User: How can a small protein grip a surface that mixes charged helices with an aromatic loop? The target is a vesicle transport v-SNARE N-terminal domain-containing protein from Mesangiospermae.

Target: MSEVFEGYERQYCELSTNLSRKCSSASLLPDGDQKKEKYSEIQSGLDDADALIRKMDLEARSLQPNVKAMLLAKLREYKSDLNKLKREFKRISSSDAHEELLESGKADPNVVHSHFCFDFA

Starting 80-residue minibinder: PSEEQRARTRALPRLVEALRQPEYFPHLEPEDQAIVRSAAAALEASGGQPYVSDLKVNYMKRLLPIAEYKKREEERRRAA

Folding the sequences together gives this model.
């Protein structure tokens, strides 16, 4: 198993969990300069997460076929997760100007509770 | 509910069980330990079927590689 890949993977997972926390806490901030600064930090971190995925992709492709296939399958999942986080960030950063609910209707049970204390805080 | 949402609901108990194992839980940051405990409490309160977001499940999924890495790193330090 590649220690280089595992190092990038750890960095990515730590960054990604940090970004998830920042998105949750930023969505709770009142509009203002602090919220805008937090959004800027999140965007920069998303760019760094993309870079880590590219480093992991490059490392995985240098490995033996069985290991390569397993790691590339894992990376596909990380890419999908990161894209979901990017979409959520785009939604909260846009909707905070005029939108209260995260999804259509009040019948979305996954995000309906009014605070994230169960999820992240 | 989509099949992805149902899979996430089924995955949460397994994630919580794994993250609470003695070889993983101590390696989590205190904030993450609280999240795992909160998820365990929600599972118990809901009878094992709490509603969960993609973001929460994905967050908890990412804790496993972090904990595994820290466990292995600590083992290397103690062996060296």
């Amino acid at each position: 198993m590649s220690e280089v890949f595992e190092g990038y993977e750890r960095q990515y997972c730590e960054l990604s969990t940090n970004l998830s926390r920042k998105c949750s806490s930023a969505s709770l901030l009142p509009d203002g300069d602090q919220k805008k600064e937090k959004y800027s930090e999140i965007q920069s971190g998303l760019d760094d997460a993309d870079a880590l995925i590219r480093k992991m992709d490059l490392e995985a492709r240098s490995l033996q076929p069985n290991v390569k296939a397993m790691l590339l399958a894992k990376l596909r999942e990380y890419k999908s997760d990161l894209n979901k986080l990017k979409r959520e960030f785009k939604r909260i950063s846009s909707s905070d100007a005029h939108e209260e609910l995260l999804e259509s209707g009040k019948a979305d049970p996954n995000v309906v509770h009014s605070h994230f204390c169960f999820d992240f805080a | 509910p989509s099949e992805e949402q149902r899979a996430r609901t089924r995955a949460l108990p397994r994630l919580v069980e794994a993250l609470r194992q003695p070889e993983y839980f101590p390696h989590l940051e205190p904030e993450d330990q609280a999240i795992v405990r909160s998820a365990a409490a929600a599972l118990e309160a809901s009878g094992g079927q709490p509603y969960v977001s993609d973001l929460k499940v994905n967050y908890m999924k990412r804790l496993l590689p972090i904990a595994e890495y820290k466990k292995r790193e600590e083992e290397r330090r103690r062996a060296a």

Model: It has to complement exposed charges while sheltering nonpolar groups from water. All structures and outcomes here are computed, with no experimental confirmation. Each replacement is in the binder, and each variant is built on and compared with the running best.

User: On the binder's third helix, Lys56 rests against target Phe118, and Asn58 hydrogen-bonds to target Asp81. Is p.Lys56Trp/p.Asn58Lys a poorer binder than the start?

Model: Yes, it is predicted to be poorer. No reliable pose emerges, so the cause is uncertain, but a bulky indole or a lost hydrogen bond could be responsible.

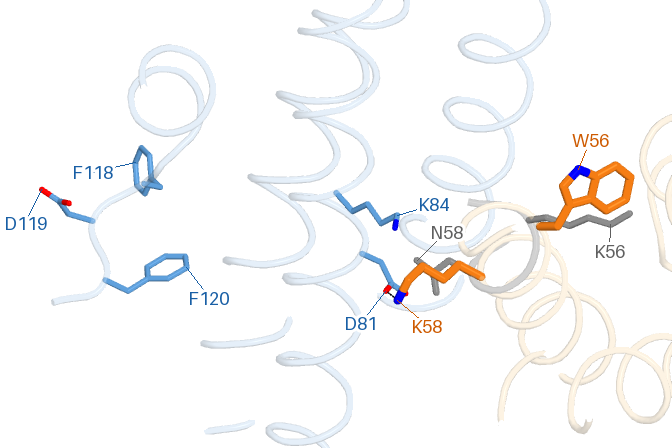
The p.Lys56Trp/p.Asn58Lys replacements appear near target Asp81 and Phe118, with old side chains gray, new ones orange and target residues blue. The close-ups each come from a single predicted structure, whose polar contacts are dashed; a bond that most other predictions lack is treated as absent in the text.

User: Binder loop residue Tyr51 has no steady partner, while third-helix Leu55 meets target Glu88 and Phe120. Does p.Tyr51His/p.Leu55Arg raise, lower or preserve binding?

Model: It lowers predicted binding and leaves the pose uncertain. Arginine could in principle pair with the glutamate, but may be a poor substitute for leucine's nonpolar packing.

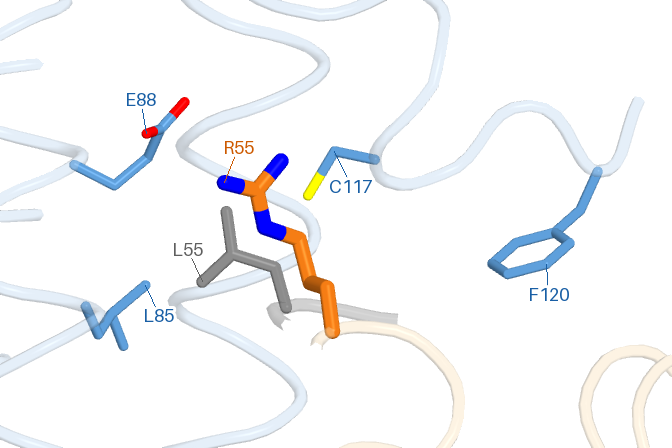
The p.Leu55Arg replacement is shown with target Leu85, Glu88 and Phe120.

User: Second-helix Asp32 forms a salt bridge with target Arg21, and binder Lys56 still meets target Phe118. Is p.Asp32Glu/p.Lys56His predicted to be the better binder?

Model: No, predicted worse, without a dependable pose. The longer acid may misalign the bridge, or histidine may fit the target loop poorly.

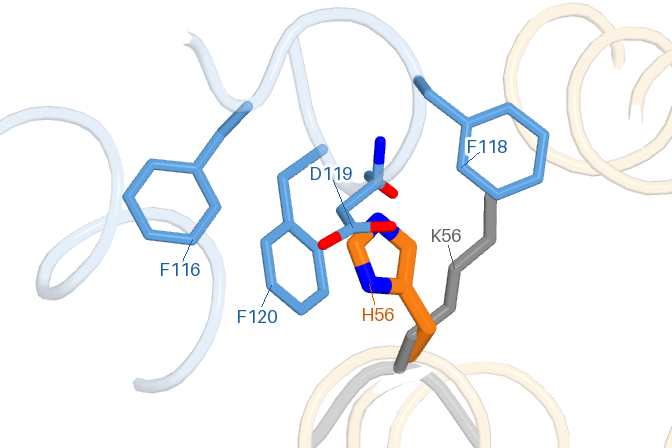
The p.Lys56His replacement is laid onto the earlier pose, near target Phe118 and Phe120.

User: Ser53, in the loop before the binder's third helix, grazes target Asp119. Does p.Ser53Thr tend to improve or spoil binding?

Model: It tends to improve predicted binding, and becomes the running best. Thr53 brushes target His115, while binder Lys56 gains a hydrogen bond to the backbone of target Cys117. Branched threonine may help indirectly by steadying the binder's loop.

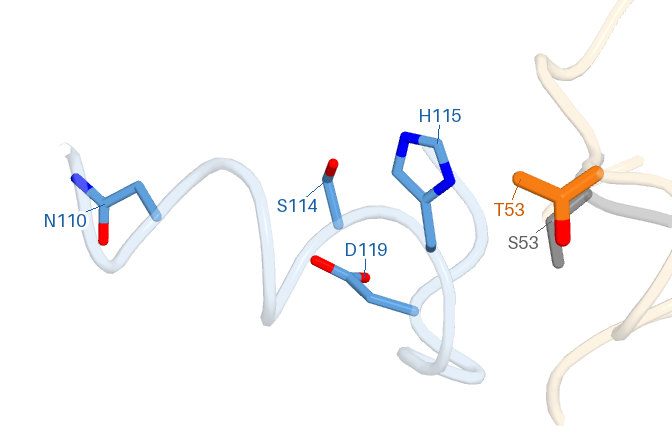
The p.Ser53Thr replacement appears with target His115 and Asp119.

User: Second-helix Ala42 touches target Phe120, and binder Leu55 now nestles among target Lys84, Leu85, Glu88 and Phe116. Predict the consequence of p.Ala42Leu/p.Leu55Tyr for engagement.

Model: Much weaker engagement is expected, with no trustworthy pose. Both side chains grow, so crowding is plausible, though neither can be blamed alone.

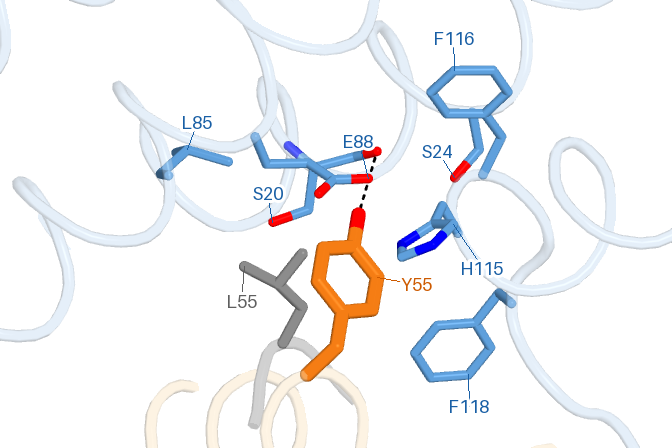
The p.Leu55Tyr replacement is drawn with target Leu85, Glu88 and Phe116.

User: Third-helix Tyr59 lies against target Thr17, Ser20, Arg21 and Phe118, hydrogen-bonding to the arginine. Binder Ile66 covers target Cys13 and Glu14. Is p.Tyr59Thr/p.Ile66His a poorer binder?

Model: Yes, far poorer in the prediction, and its placement is unresolved. Threonine probably cannot span the ring's broad footprint, and histidine is more polar than isoleucine.

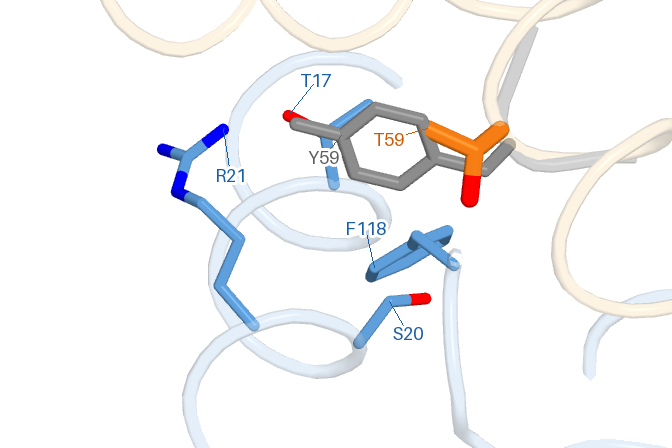
The p.Tyr59Thr replacement is overlaid on the earlier pose beside target Thr17, Ser20, Arg21 and Phe118.

User: Binder Tyr59 has those same partners, and Arg62, a turn along, touches target Cys13. Indicate whether p.Tyr59Trp/p.Arg62Pro raises, lowers or preserves binding.

Model: It lowers modelled binding sharply, leaving no credible pose. Proline lacks a backbone amide hydrogen and may disrupt the helix, while tryptophan may be too large.

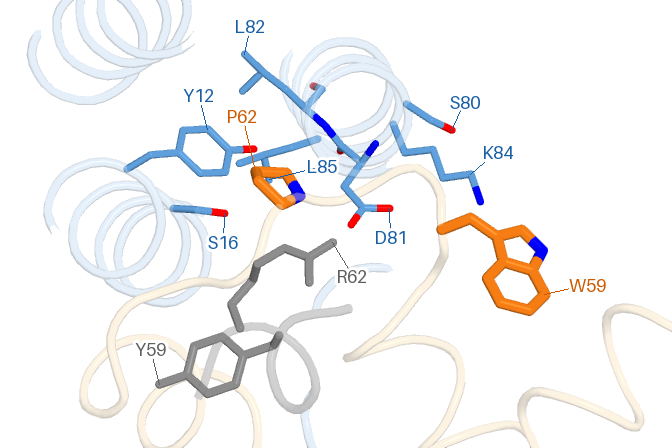
The p.Tyr59Trp/p.Arg62Pro variant is laid onto the earlier pose near target Tyr12, Ser16, Asp81 and Leu85.

User: Binder Leu55 faces the patch around target Leu85, and binder Tyr59 the one around target Arg21. Is p.Leu55Phe/p.Tyr59Lys predicted to bind better?

Model: No, predicted worse, and its contacts cannot be assigned. Lysine may be repelled by the arginine, and rigid phenylalanine may not fit leucine's space.

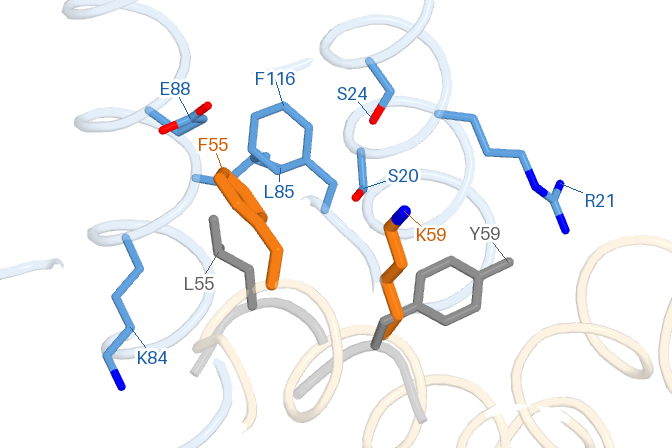
The p.Leu55Phe/p.Tyr59Lys replacements appear with target Arg21, Leu85 and Phe116.

User: Binder loop residue Val52 contacts target Phe120, and binder Asn58 still bonds to target Asp81. Does p.Val52Phe/p.Asn58Asp improve or spoil binding?

Model: It is expected to spoil it badly, with no settled pose. Placing an acid beside target Asp81 probably causes repulsion, although the added ring could also interfere.

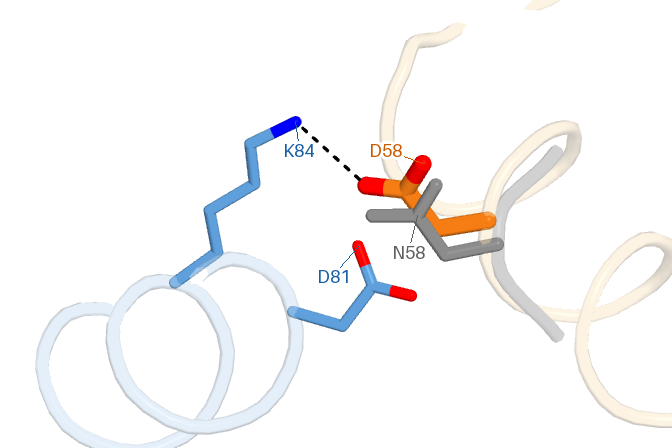
The p.Asn58Asp replacement is shown beside target Asp81 and Lys84.

User: Late in the third helix, Arg72 and Arg76 form salt bridges with target Glu6 and Glu3, respectively. Predict the consequence of p.Arg72Gln/p.Arg76Met.

Model: Weaker engagement is predicted, and the pose is doubtful. Neutral side chains cannot keep those bridges, which suggests that some positive charge is useful here.

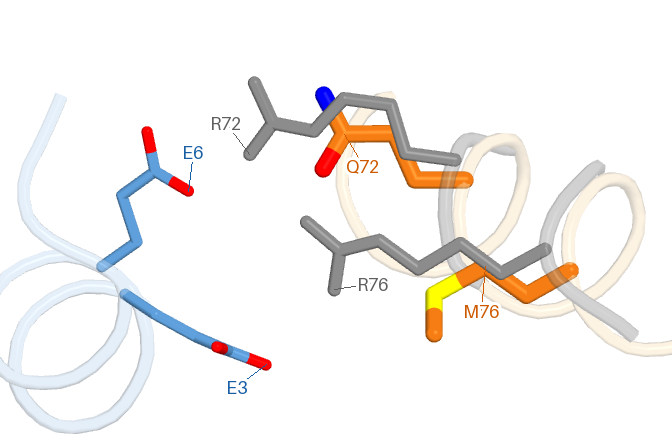
The p.Arg72Gln/p.Arg76Met replacements are drawn with target Glu3 and Glu6.

User: Binder loop residue Glu29 lacks a steady contact. Binder Lys56 lies against target Cys117, Phe118 and Phe120, hydrogen-bonding to the target backbone at Cys117 and Asp119. Is p.Glu29Leu/p.Lys56Gln a poorer binder?

Model: No, it is predicted to be far better, and both replacements carry forward. Gln56 keeps the bond to target Cys117 and contact with target Phe120, while Leu29 skims target Arg21. A slim, neutral amide may suit this loop better than a charge or ring, but removing the binder's acid could contribute too.

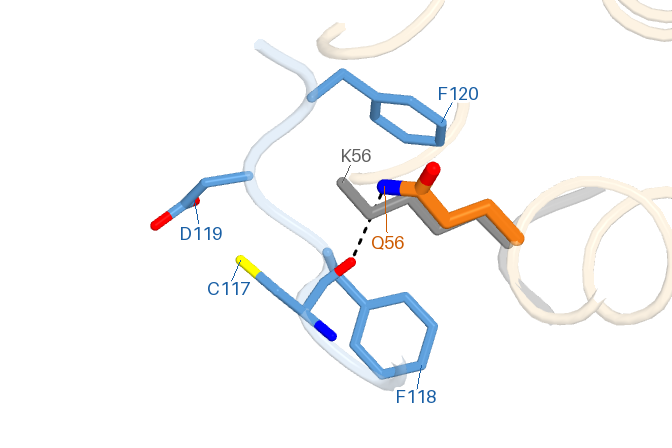
The p.Lys56Gln replacement appears with target Cys117, Phe118 and Phe120.

User: First-helix Pro13 has no steady partner. Binder Arg62 now touches target Cys13 and Ser16 and hydrogen-bonds to target Ser16 and Ser20. Does p.Pro13Ala/p.Arg62Gly raise, lower or preserve binding?

Model: It greatly lowers predicted binding. Ala13 stays unengaged, and Gly62 scarcely reaches target Cys13 and Thr17. The pose shifts, making some new contacts but breaking binder Asp54's salt bridge with target Lys84. Glycine probably sacrifices both reach and helix stability.

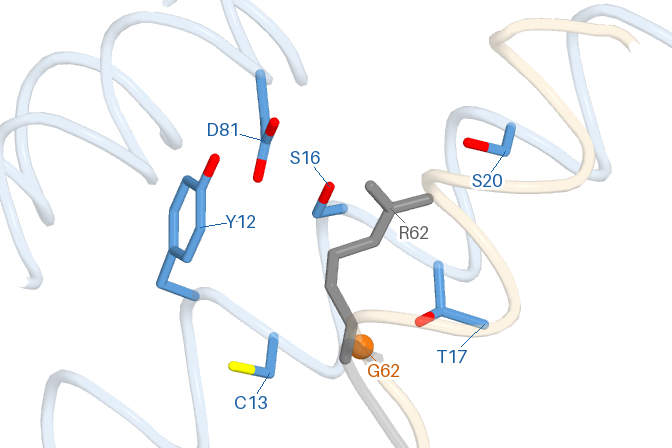
The p.Arg62Gly replacement is shown with target Cys13, Ser16, Thr17 and Ser20.

User: Binder Tyr59 still bonds to target Arg21, and binder Ile66 covers target Cys13 and Glu14. Is p.Tyr59Phe/p.Ile66Pro predicted to be better?

Model: No, predicted far worse, with no reliable placement. Phenylalanine lacks the hydrogen-bonding hydroxyl, but a proline within the helix might explain the loss by itself.

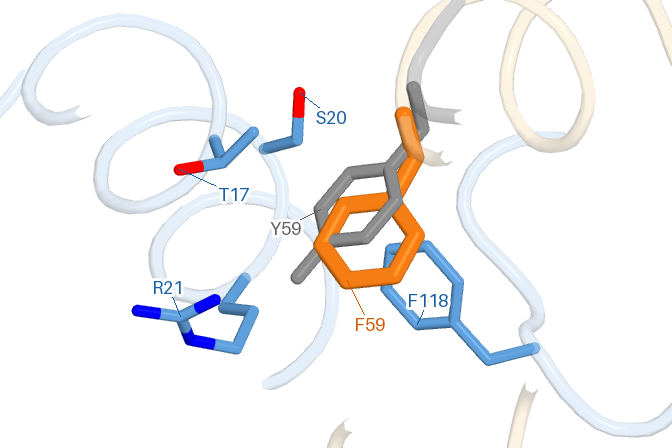
The p.Tyr59Phe replacement is superimposed on the earlier pose near target Thr17, Arg21 and Phe118.

User: Third-helix Pro65 sits against target Glu9 and Cys13, and binder Lys70 only grazes target Glu14. Does p.Pro65Val/p.Lys70Tyr tend to improve or spoil binding?

Model: It tends to improve computed binding, giving a new running best. Val65 keeps proline's partners, and Tyr70 lies against target Arg10 and Glu14, hydrogen-bonding to the latter, though some contacts with the target loop disappear. Removing proline may regularize the helix, and the ring may add packing.

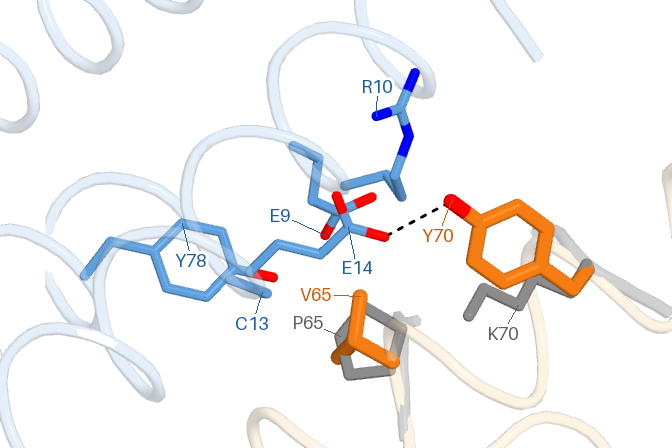
The p.Pro65Val/p.Lys70Tyr replacements appear with target Glu9, Arg10, Cys13 and Glu14.

User: Third-helix Leu63 makes only glancing contact with target Thr17. Predict the consequence of p.Leu63Phe.

Model: Much weaker engagement is expected. Phe63 presses against target Thr17, but binder Tyr59 loses its packing and hydrogen bond with target Arg21. The added bulk apparently disturbs a more valuable interaction nearby.

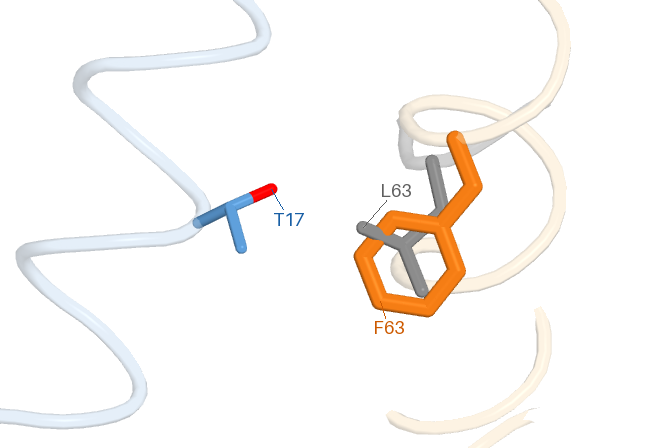
The p.Leu63Phe replacement is drawn beside target Thr17.

User: First-helix Leu12 contacts target Phe120, while binder Arg76 now just brushes target Glu3 and Glu6. Is p.Leu12Tyr/p.Arg76Lys a poorer binder?

Model: No, it is predicted to be equivalent, so the running best stays. Lys76 forms a salt bridge with target Glu3, while binder positions 12, 39 and 60 lose contact with target Phe120. The effects may cancel, or both may be small.

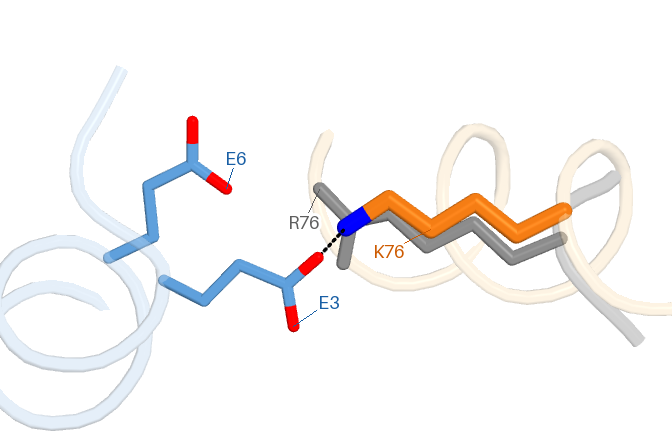
The p.Arg76Lys replacement is shown with target Glu3 and Glu6.

User: Second-helix Ser38 lightly touches target Phe120. Indicate whether p.Ser38Ala raises, lowers or preserves binding.

Model: It roughly preserves predicted binding and is not kept. Ala38 has no steady partner, and binder Met60 loses contact with target Phe120. The serine hydroxyl seems dispensable.

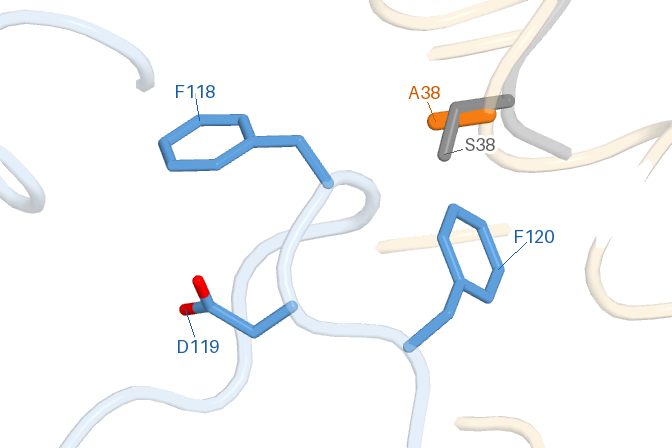
The p.Ser38Ala replacement appears near target Phe118, Asp119 and Phe120.

User: Binder Leu12 meets target Phe120, and binder Tyr70 engages target Arg10 and Glu14. Is p.Leu12Phe/p.Tyr70Lys predicted to be better?

Model: No, predicted comparable, and it is not adopted. Phe12 has no steady contact, and Lys70 lies against the like-charged target Arg10. Binder Glu73 gains a salt bridge to that arginine, and binder Tyr69 a hydrogen bond to target Glu9, perhaps compensating. This hints that binder Val65 mattered more in the earlier gain, without isolating it.

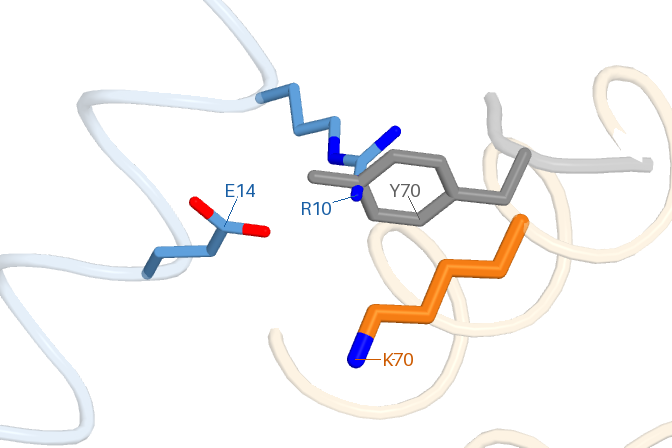
The p.Tyr70Lys replacement is drawn with target Arg10 and Glu14.

User: Binder Ala42 rests on target Phe120, and binder Arg76 skims target Glu3 and Glu6. Does p.Ala42Met/p.Arg76His improve or spoil binding?

Model: It seems to do neither in the prediction, leaving the running best unchanged. Met42 still meets target Phe120, while His76 has no steady partner. Position 42 apparently has room for a flexible chain, and position 76 looks peripheral.

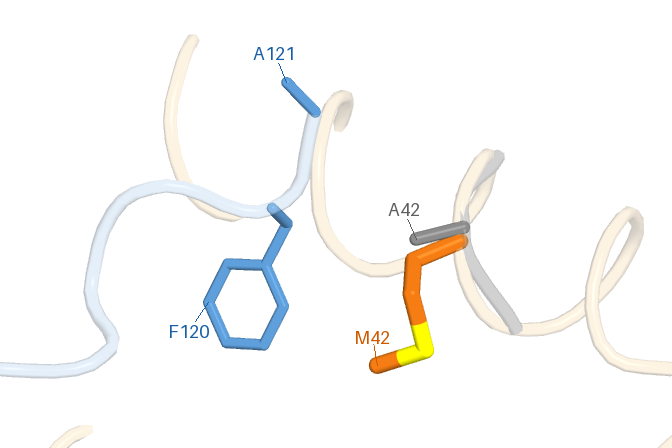
The p.Ala42Met replacement is shown beside target Phe120 and Ala121.

User: Which design is best overall, and what does this target want from a binder?

Model: The best carries p.Glu29Leu/p.Ser53Thr/p.Lys56Gln/p.Pro65Val/p.Lys70Tyr. It is predicted to bind far better than the start, with a confidently modelled interface.

Final sequence: PSEEQRARTRALPRLVEALRQPEYFPHLLPEDQAIVRSAAAALEASGGQPYVTDLQVNYMKRLLVIAEYYKREEERRRAA

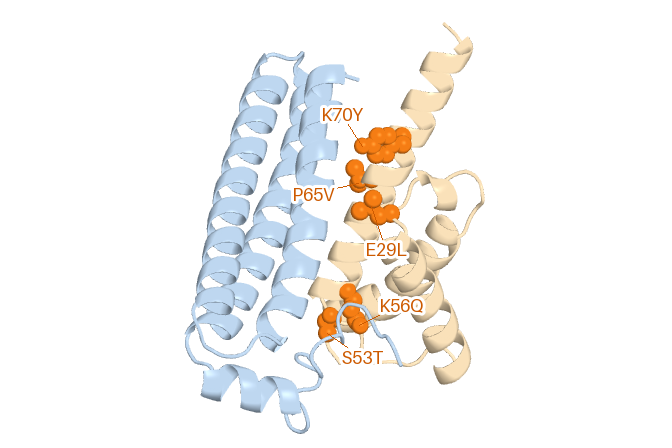
The final complex shows the target in pale blue, the binder in pale orange and side chains that differ from the start as orange spheres.

The predictions favor an unbroken third helix carrying most of the interface. Along it, they favor aliphatic Leu55 against target Lys84 and Glu88, neutral Gln56 beside target Cys117, and Asn58 hydrogen-bonding to target Asp81. Binder Tyr59 offers a ring and hydroxyl to target Arg21, and binder Arg62 reaches target Cys13, Thr17 and Asp81. Nonpolar binder Val65 and Ile66 cover target Cys13.

Around this core, the predictions favor threonine at binder position 53 and complementary charges, with binder Asp32 facing target Arg21 and binder Arg72 facing target Glu6. Binder positions 12, 38, 42, 70 and 76 tolerate some variation.

They disfavor phenylalanine at binder position 63. Less certainly, because these replacements come in pairs, they also disfavor new proline or glycine in the third helix, rings at 55 or 56, charges at 55 or 58, and giving up Tyr59.